Scientist: What surface does the binder cover? The target is a TetR family transcriptional regulator C-terminal domain-containing protein from Streptomycetaceae, and the binder is a 73-residue minibinder.

Target sequence: MPQRGRRRERRPPPGRGGRQRRPGPGLSHRRAARSAVAAIRHDDQEFAGILRGALDSEEDPGDALAARTRNLAGILRASEWAGGCPVTATALGTAGRAPDIQQAAAEAFARRRELVHAGLTAAGIAEDDARELAHPVVSPLEGAEPAARVSRGEEPLHTAGRRLARLISCYR

Starting binder sequence: SEKEENKIAYVLFKLAYKIRRLERRGNTEKARKTVEEAEEYIEKHKDRGYSLEDLLEDAEFIEELAEEGRRRR

Folding the sequences together gives this model.
Amino acid sequence: MPQRGRRRERRPPPGRGGRQRRPGPGLSHRRAARSAVAAIRHDDQEFAGILRGALDSEEDPGDALAARTRNLAGILRASEWAGGCPVTATALGTAGRAPDIQQAAAEAFARRRELVHAGLTAAGIAEDDARELAHPVVSPLEGAEPAARVSRGEEPLHTAGRRLARLISCYR
Amino acid sequence: SEKEENKIAYVLFKLAYKIRRLERRGNTEKARKTVEEAEEYIEKHKDRGYSLEDLLEDAEFIEELAEEGRRRR
């Protein structure tokens, strides 16, 4: 893989401008962890806002989820399947190795389930059903994105949205 | 504000991740364009002191940590 352009001759570095040495392990770890936690928290805020907005604007929560999966499919296509959601990769890969990252991710996943649970009950679905549905609703949403990326196709997200809408309609 | 800082960190973290992915795939032209996007965003927020080298280093560290966790604990 070719390296990114080397324009160092045009931009003389102060001293050695380029980063040949890394900060000590403790300092580098803290900076990287803070960045990942910030990214997870922002992603969670955006997720909640988008989903809450969809639930507020759609009478049927199944329609809201289908709209969400269509929107995400468009975002992935626009990024030519090269963009990623670092939240999922970070959470799955760093469990037990980065407690702050793990905690932020766990809190984000729990809030996503609570948001879905609340949206289902607000739409009139029985409390016990809504609590149970929150799990199988969130899991395919989280799994369909990497499936779409690997296949470089929108179909996993569209299928997830359609089938989640049908599943939810069985309890209304 | 903390919300604003989280957003800036999120955007830059995603761009760094995308650059690394594109480079691994050999997509040099799109990687170059993404570097330009990241540098433009860093300049837009230049009082925050971000550096693309640090962002790429941080993304690499997190990716390596995540990969080690997936292989075996």
């Amino acid at each position: 893989m070719p390296q990114r352009g080397r324009r160092r001759e045009r931009r003389p570095p102060p001293g050695r401008g380029g980063r040949q040495r890394r900060p000590g392990p403790g300092l580098s770890h803290r900076r990287a962890a803070r960045s990942a936690v910030a990214a997870i928290r922002h992603d969670d805020q955006e997720f909640a806002g988008i989903l809450r907005g969809a639930l507020d604007s759609e009478e049927d929560p199944g329609d809201a989820l289908a709209a969400r999966t269509r929107n995400l499919a468009g975002i992935l296509r626009a990024s030519e399947w090269a963009g990623g959601c670092p939240v999922t990769a970070t959470a799955l890969g760093t469990a037990g190795r980065a407690p702050d990252i793990q905690q932020a991710a766990a809190e984000a996943f729990a809030r996503r389930r609570e948001l879905v649970h609340a949206g289902l009950t607000a739409a009139g679905i029985a409390e016990d059903d809504a609590r149970e549905l929150a799990h199988p609703v969130v899991s395919p949403l989280e799994g369909a994105e990497p499936a779409a990326r690997v296949s470089r196709g929108e179909e996993p997200l569209h299928t997830a949205g359609r089938r989640l809408a049908r599943l939810i309609s069985c309890y209304r | 504000s903390e919300k604003e800082e989280n957003k800036i960190a999120y955007v830059l973290f995603k761009l760094a991740y995308k650059i690394r992915r594109l480079e691994r795939r050999g997509n040099t032209e799109k990687a170059r364009k993404t570097v330009e996007e990241a540098e433009e965003y860093i300049e837009k927020h230049k009082d925050r002191g971000y550096s693309l080298e640090d962002l790429l280093e941080d993304a690499e560290f997190i990716e390596e940590l995540a990969e080690e966790g997936r292989r075996r604990r």

Colleague: It covers a mostly helical patch, where small side chains such as A32, A38, A39 and T90 lie among the charged R31 and R97. The binder's first helix meets the stretch from A38 to Q45, while its third offers acidic residues to those arginines and nonpolar ones to the surface between them. Every structure here is computed, and every binding outcome is inferred from those structures, not measured.

Scientist: The first round combines N6->W, R25->I and E53->Y. Binder N6 rests on target A38, and the other two have no lasting contact. What happens?

Colleague: Predicted affinity stays level. W6 extends to target R41 and H42, and the binder shifts, bringing its F13 to C85 and K14 to G84. The extra contact brings no net gain, so the starting design remains the parent, the one we edit next.

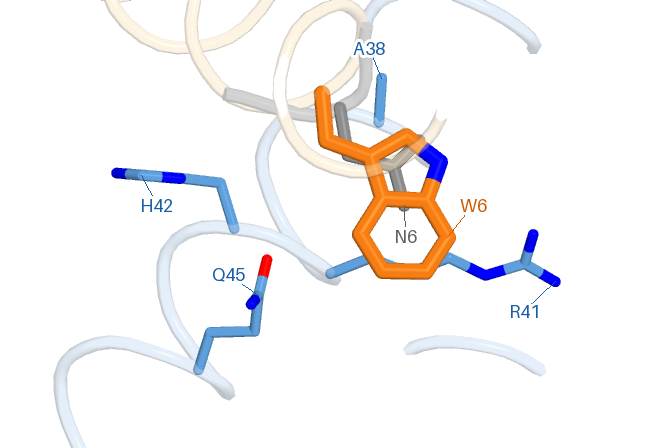
N6->W beside target A38, R41, H42 and Q45, with the old side chain in gray, the new one in orange and target residues in blue. Throughout, dashed lines are the polar contacts of just the one model drawn; the text follows the consensus of the predictions, so the two can differ.

Scientist: What about E57->D, I62->E and A66->T? E57 forms a salt bridge with target R31, I62 lies against A32 and T90, and A66 against G93.

Colleague: The variant is predicted to bind far more weakly, and it has no reliable placement on the target. Burying a charge where isoleucine sat could be costly, as could shortening the acid that reaches R31, but the edits can't be judged separately.

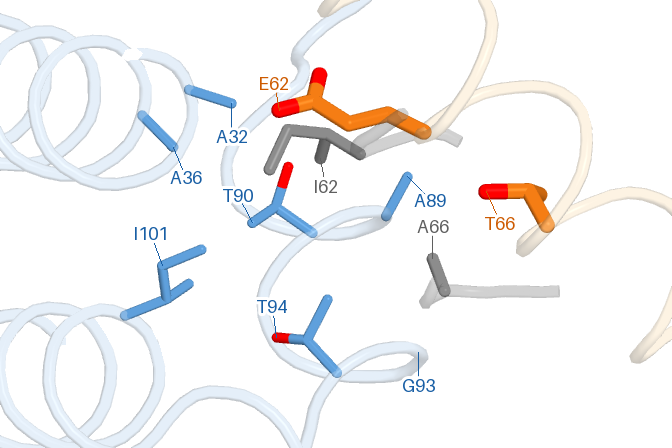
I62->E and A66->T laid onto the parent's pose, near target A32, T90 and G93.

Scientist: Next come L65->A and R70->V. L65 leans on target T94 and R97, while R70 has no steady partner.

Colleague: Predicted affinity falls. A65 only grazes G93, T94 and R97, and in the shifted pose binder D54 loses its salt bridge to R31. Leucine probably supplies useful nonpolar contact with the threonine and the arginine's stem, though R70->V may contribute to the drop.

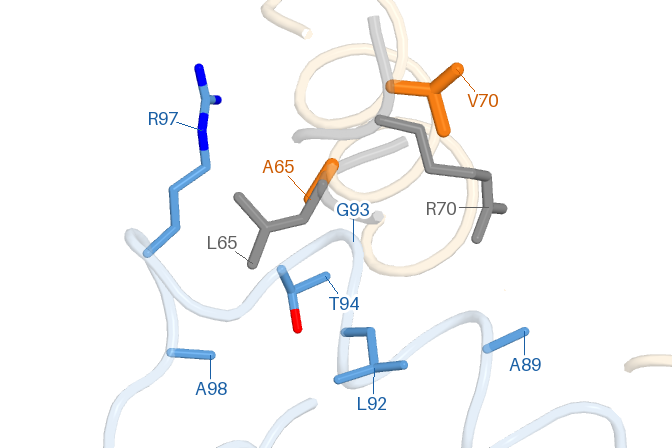
L65->A and R70->V, with target G93, T94 and R97.

Scientist: Binder F61 sits against target H29 and A32. How does F61->S fare?

Colleague: Binding is predicted to be about the same. Serine just brushes S28, H29 and A32, and the contacts don't explain why losing the ring costs so little.

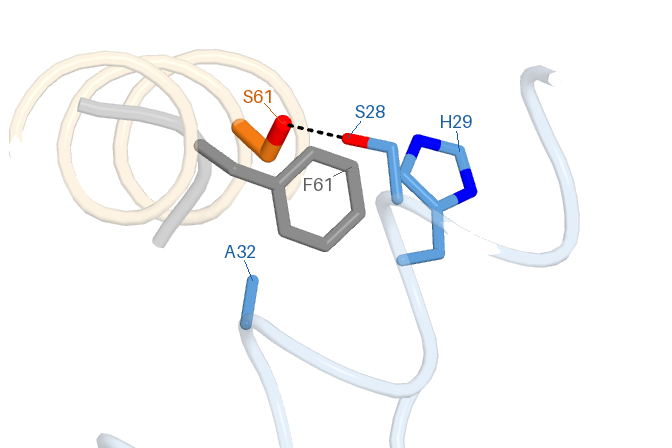
F61->S near target S28, H29 and A32.

Scientist: And F61->Y, at that same spot on H29 and A32?

Colleague: That edit is predicted to improve binding, and the variant becomes the parent. Y61 keeps both contacts and reaches target P23. As the pose adjusts, binder Y17 gains T90 and A66 leaves G93. Since serine is tolerated, the benefit may come from tyrosine's added reach or the new seating more than from simply having a ring.

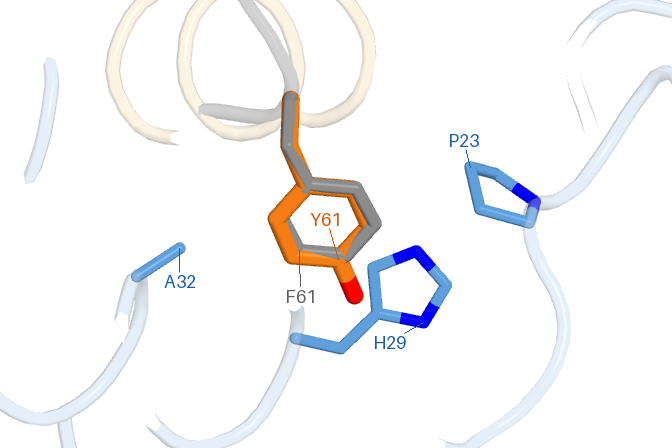
F61->Y with target P23, H29 and A32, the old binder laid onto the new pose.

Scientist: In this parent, Y17 contacts target V87 and hydrogen-bonds to T90. What does Y17->K do?

Colleague: It leaves predicted affinity essentially unchanged. K17 settles on P86. Binder N6, F13 and A66 pick up H42, A39 and G93 respectively, while the E2 salt bridge to R41 goes, along with the F13 contact with V87 and the Y61 contact with P23. Those gains and losses may cancel, and we keep Y17.

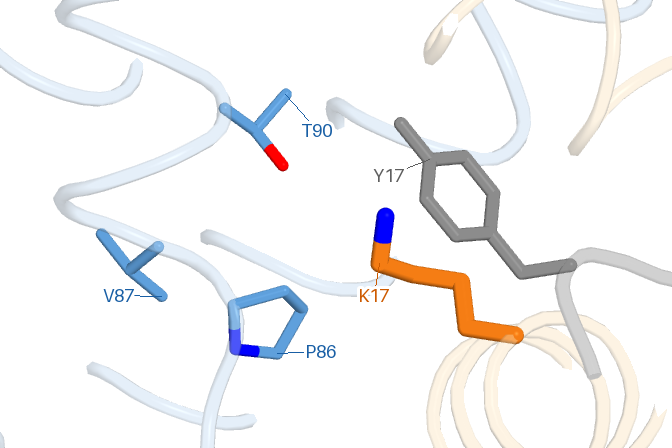
Y17->K beside target P86, V87 and T90.

Scientist: The next round has F13->L, L22->A and I42->Q. F13 touches target S35, A36 and V87, and binder L22 and I42 make no regular contact.

Colleague: This design is predicted to bind more tightly, so all three edits carry forward. L13 keeps S35 and V87, and binder D58 now meets S35 and hydrogen-bonds to it, although Y61 loses P23 and I62 loses A32. A smaller nonpolar side chain may let the helices settle differently, but the two edits away from the interface could matter too.

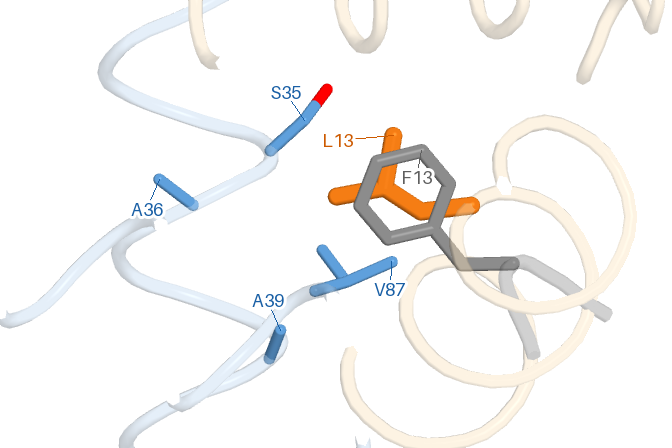
F13->L among target S35, A36, A39 and V87.

Scientist: Y10 lies against target A39, H42 and C85. What comes of Y10->F?

Colleague: No real change in binding is predicted. F10 touches the same residues, which suggests that the ring does the work and the hydroxyl is dispensable. The parent keeps tyrosine.

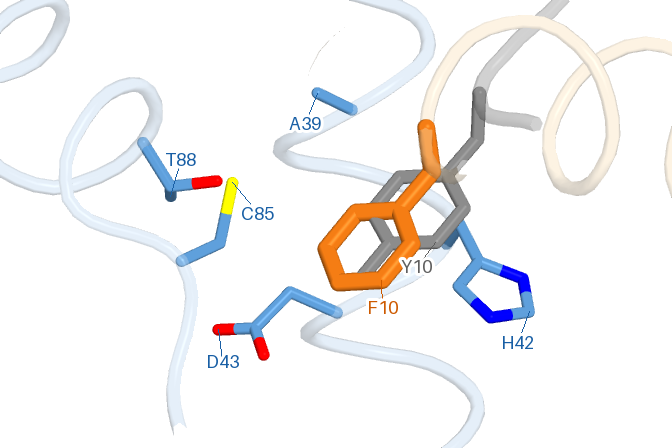
Y10->F next to target A39, H42 and C85.

Scientist: How about K3->P with A9->V? K3 rests on target Q45, and A9 only just reaches A38.

Colleague: Predicted affinity rises, and this is the new parent. The pose moves, with P3 hardly meeting Q45 and V9 fitting against S35 and A38. Valine plausibly fills space over those small residues, and proline is usually tolerated in a helix's first turn. Neither edit appears alone, so the credit belongs to the pair.

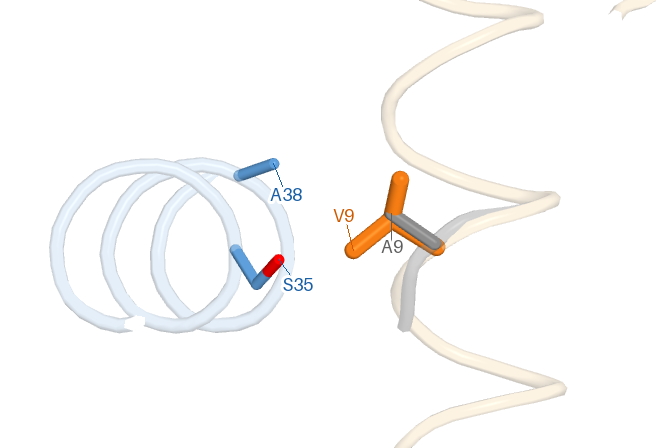
A9->V with target S35 and A38, the old binder laid onto the new pose.

Scientist: Now Y10 touches target A39 and H42. What does Y10->F do in this setting?

Colleague: The variant is predicted to bind about as tightly as the parent. F10 adds C85 as the pose shifts, but either ring seems adequate, and the edit isn't retained.

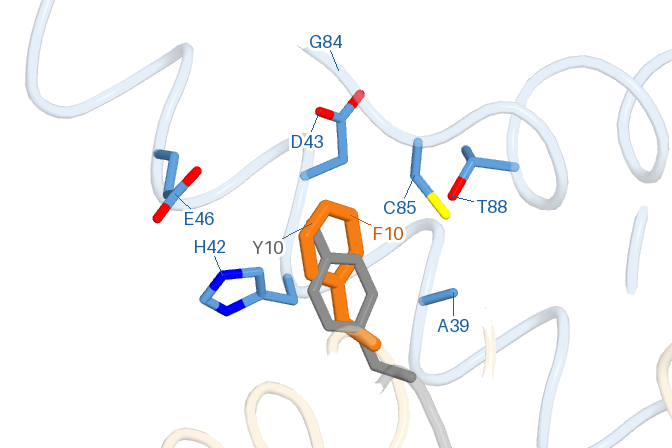
Y10->F with target A39, H42 and C85.

Scientist: And Y17->K here, where Y17 only skims target P86 and T90?

Colleague: Predicted affinity holds steady. The binder moves, and lysine makes similarly faint contact with C85 and T90. Position 17 appears peripheral in this parent, which stays as it is.

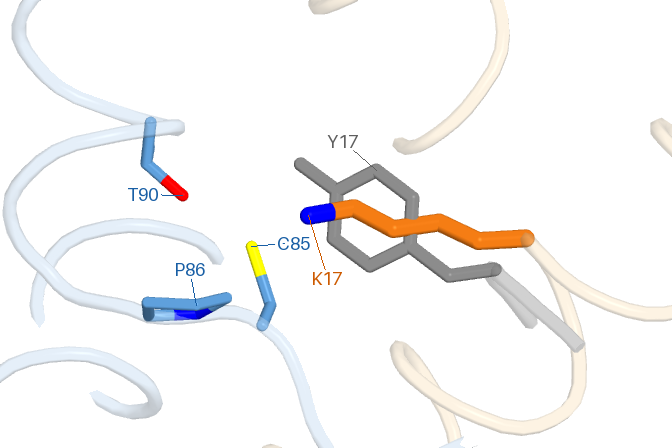
Y17->K near target C85, P86 and T90.

Scientist: Take E53->D and A66->S. Neither old residue has a consistent target contact in this parent.

Colleague: Together they are predicted to leave binding much as it is. D53 still has no partner, while in a shifted pose S66 touches T90 and hydrogen-bonds to its backbone. That bond may only repay the cost of taking the hydroxyl out of water. Neither edit is kept.

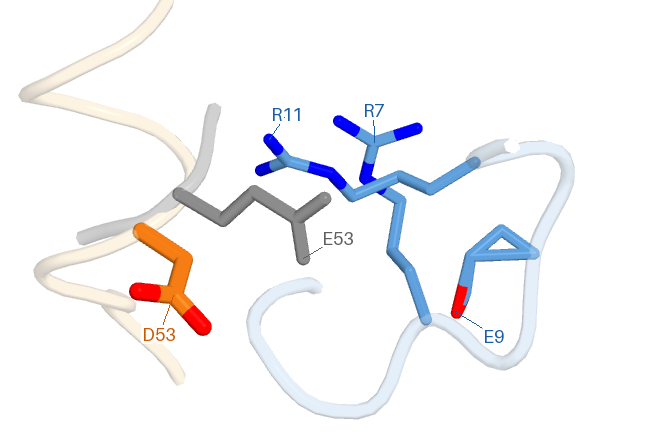
E53->D, shown with target R7, E9 and R11.

Scientist: What about V9->I with Y10->F? V9 covers target S35 and A38, and Y10 covers A39 and H42.

Colleague: Predicted affinity neither rises nor falls appreciably. I9 keeps valine's partners, and F10 adds C85 as the pose adjusts. There seems to be room for another carbon at position 9, with no evident reward, so the parent stands.

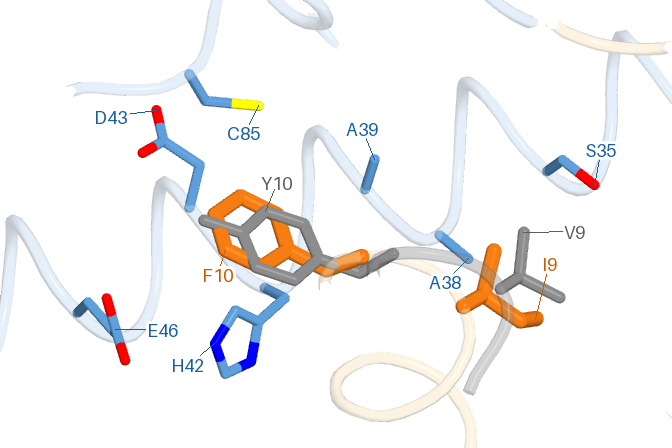
V9->I and Y10->F against target S35, A38, A39, H42 and C85.

Scientist: Then there are V9->Y, D54->Q and R72->Y. V9 sits on target S35 and A38. D54 forms salt bridges with R21 and R31, plus a backbone hydrogen bond with R31. Binder R72 lies near the like-charged R97.

Colleague: These are predicted to impair binding severely. The pose changes, and Q54 still touches R31 but without the salt bridges or hydrogen bond. Y9 stays on S35 and A38, and Y72 grazes R97. Losing the acid is a likely cause, and a bulky ring at 9 may be another. Removing the repulsion at 72 doesn't rescue the combination.

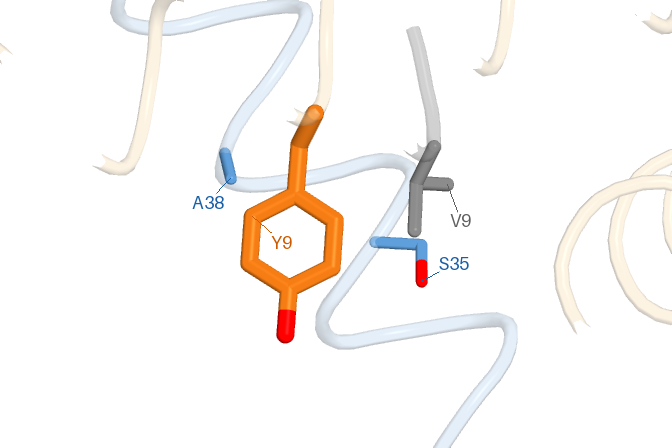
V9->Y beside target S35 and A38.

Scientist: How do V9->W, R48->Q and E60->N fare? Of the old residues, only V9 has steady contacts, with target S35 and A38.

Colleague: Predicted affinity drops sharply. W9 reaches R34 as well as S35 and A38, and the binder shifts, while Q48 and N60 stay clear of the target. Both variants with a large aromatic at 9 do badly, which suggests crowding, though each has other edits that could affect the fold or the interface.

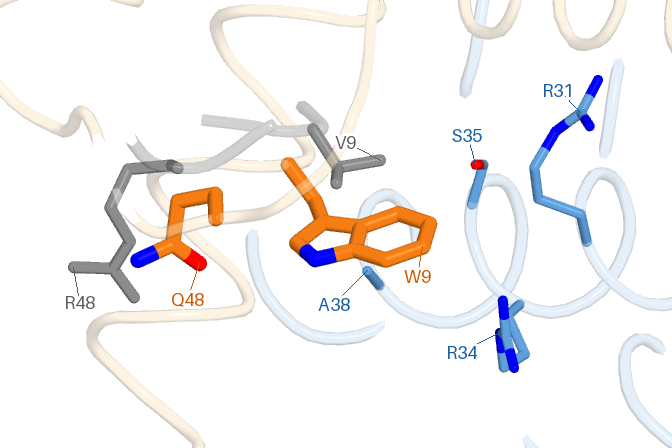
V9->W and R48->Q, with target R31, R34, S35 and A38.

Scientist: Consider N6->I, K7->D and A66->E. N6 touches target A38, K7 lies along H42, and A66 has no stable contact.

Colleague: That variant is predicted to bind much more weakly, despite new contacts in a shifted pose. I6 spreads over A38, R41 and H42, D7 hydrogen-bonds to H42, and E66 presses against T90, G93 and T94. I suspect the glutamate, a charge placed against a neutral surface, but the other edits can't be excluded.

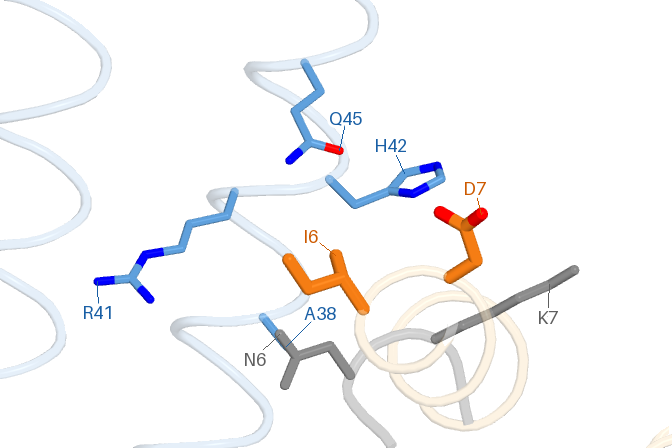
N6->I and K7->D near target A38, R41, H42 and Q45.

Scientist: What follows from Y10->F, Y50->H and A66->S? Y10 meets target A39 and H42, while Y50, in a binder loop, and A66 have no steady partners.

Colleague: Binding is predicted to stay comparable, so the parent is unchanged. F10 adds C85, H50 remains out of contact, and S66 lightly brushes T90, G93 and T94. With the pose shifted, binder Y61 hydrogen-bonds to H29. Serine again seems small enough to be tolerated at 66.

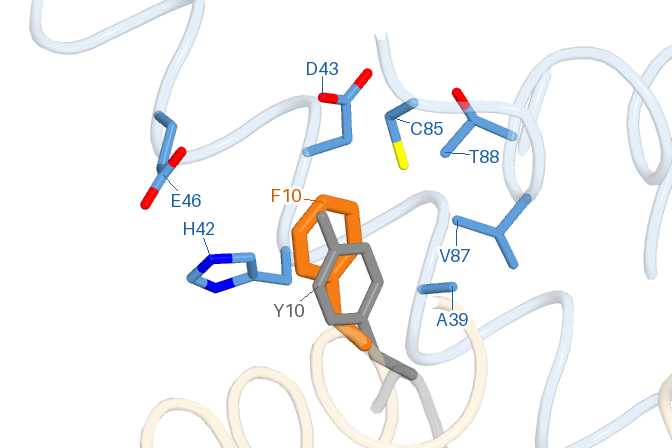
Y10->F near target A39, H42 and C85.

Scientist: And E53->K, reversing the charge of a binder residue with no lasting target contact?

Colleague: It makes little difference to predicted affinity, and isn't adopted. K53 finds no partner either, although the pose shifts and Y61 hydrogen-bonds to target H29. Position 53 probably lies outside the interface, which would explain its tolerance of varied side chains.

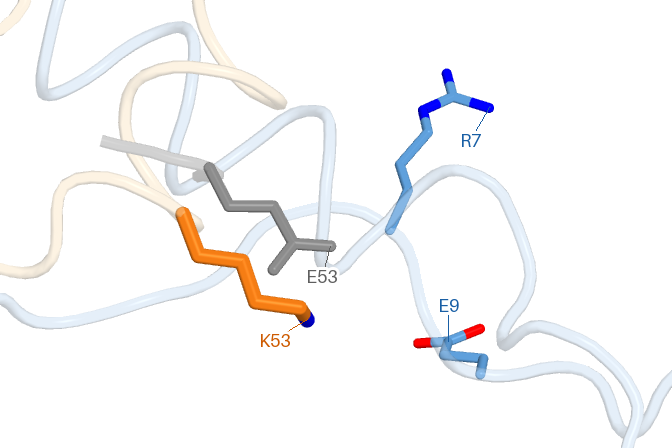
E53->K, shown with target R7 and E9.

Scientist: Which design comes out best overall?

Colleague: The one carrying K3->P, A9->V, F13->L, L22->A, I42->Q and F61->Y. It is predicted to bind far more tightly than the starting design, and its interface is modelled with confidence.

Final binder sequence: SEPEENKIVYVLLKLAYKIRRAERRGNTEKARKTVEEAEEYQEKHKDRGYSLEDLLEDAEYIEELAEEGRRRR

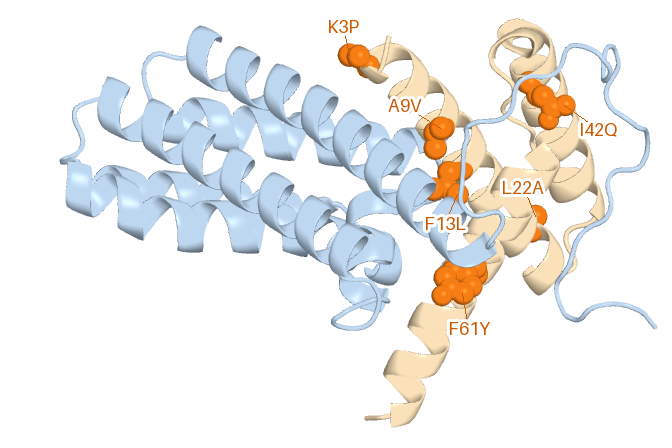
The whole final complex, with the target in pale blue, the binder in pale orange and the side chains that differ from the start as orange spheres.

Scientist: So what does this target want from a binder?

Colleague: The predictions favor acids facing its arginines. Binder D54, E57 and D58 gather around target R31, with D54 also pairing with R21 and D58 hydrogen-bonding to S35. E2 pairs with R41 on the other helix.

They also favor nonpolar side chains sized to the surface. On the first helix, that means valine or isoleucine at 9 over S35 and A38, tyrosine or phenylalanine at 10 over A39 and H42, and leucine at 13 by S35. On the third, it means tyrosine at 61 by H29 and A32, isoleucine at 62 by A36 and T90, and leucine at 65 on T94 and R97. Position 66 does well with alanine or serine, while 17 and 53 are permissive.

The changes to avoid are large aromatics at 9, acids at 62 or 66, trimming L65 and neutralizing D54, though each warning comes from variants with several edits. Extra contacts alone are no guarantee of higher predicted affinity, and size and charge appear to matter more.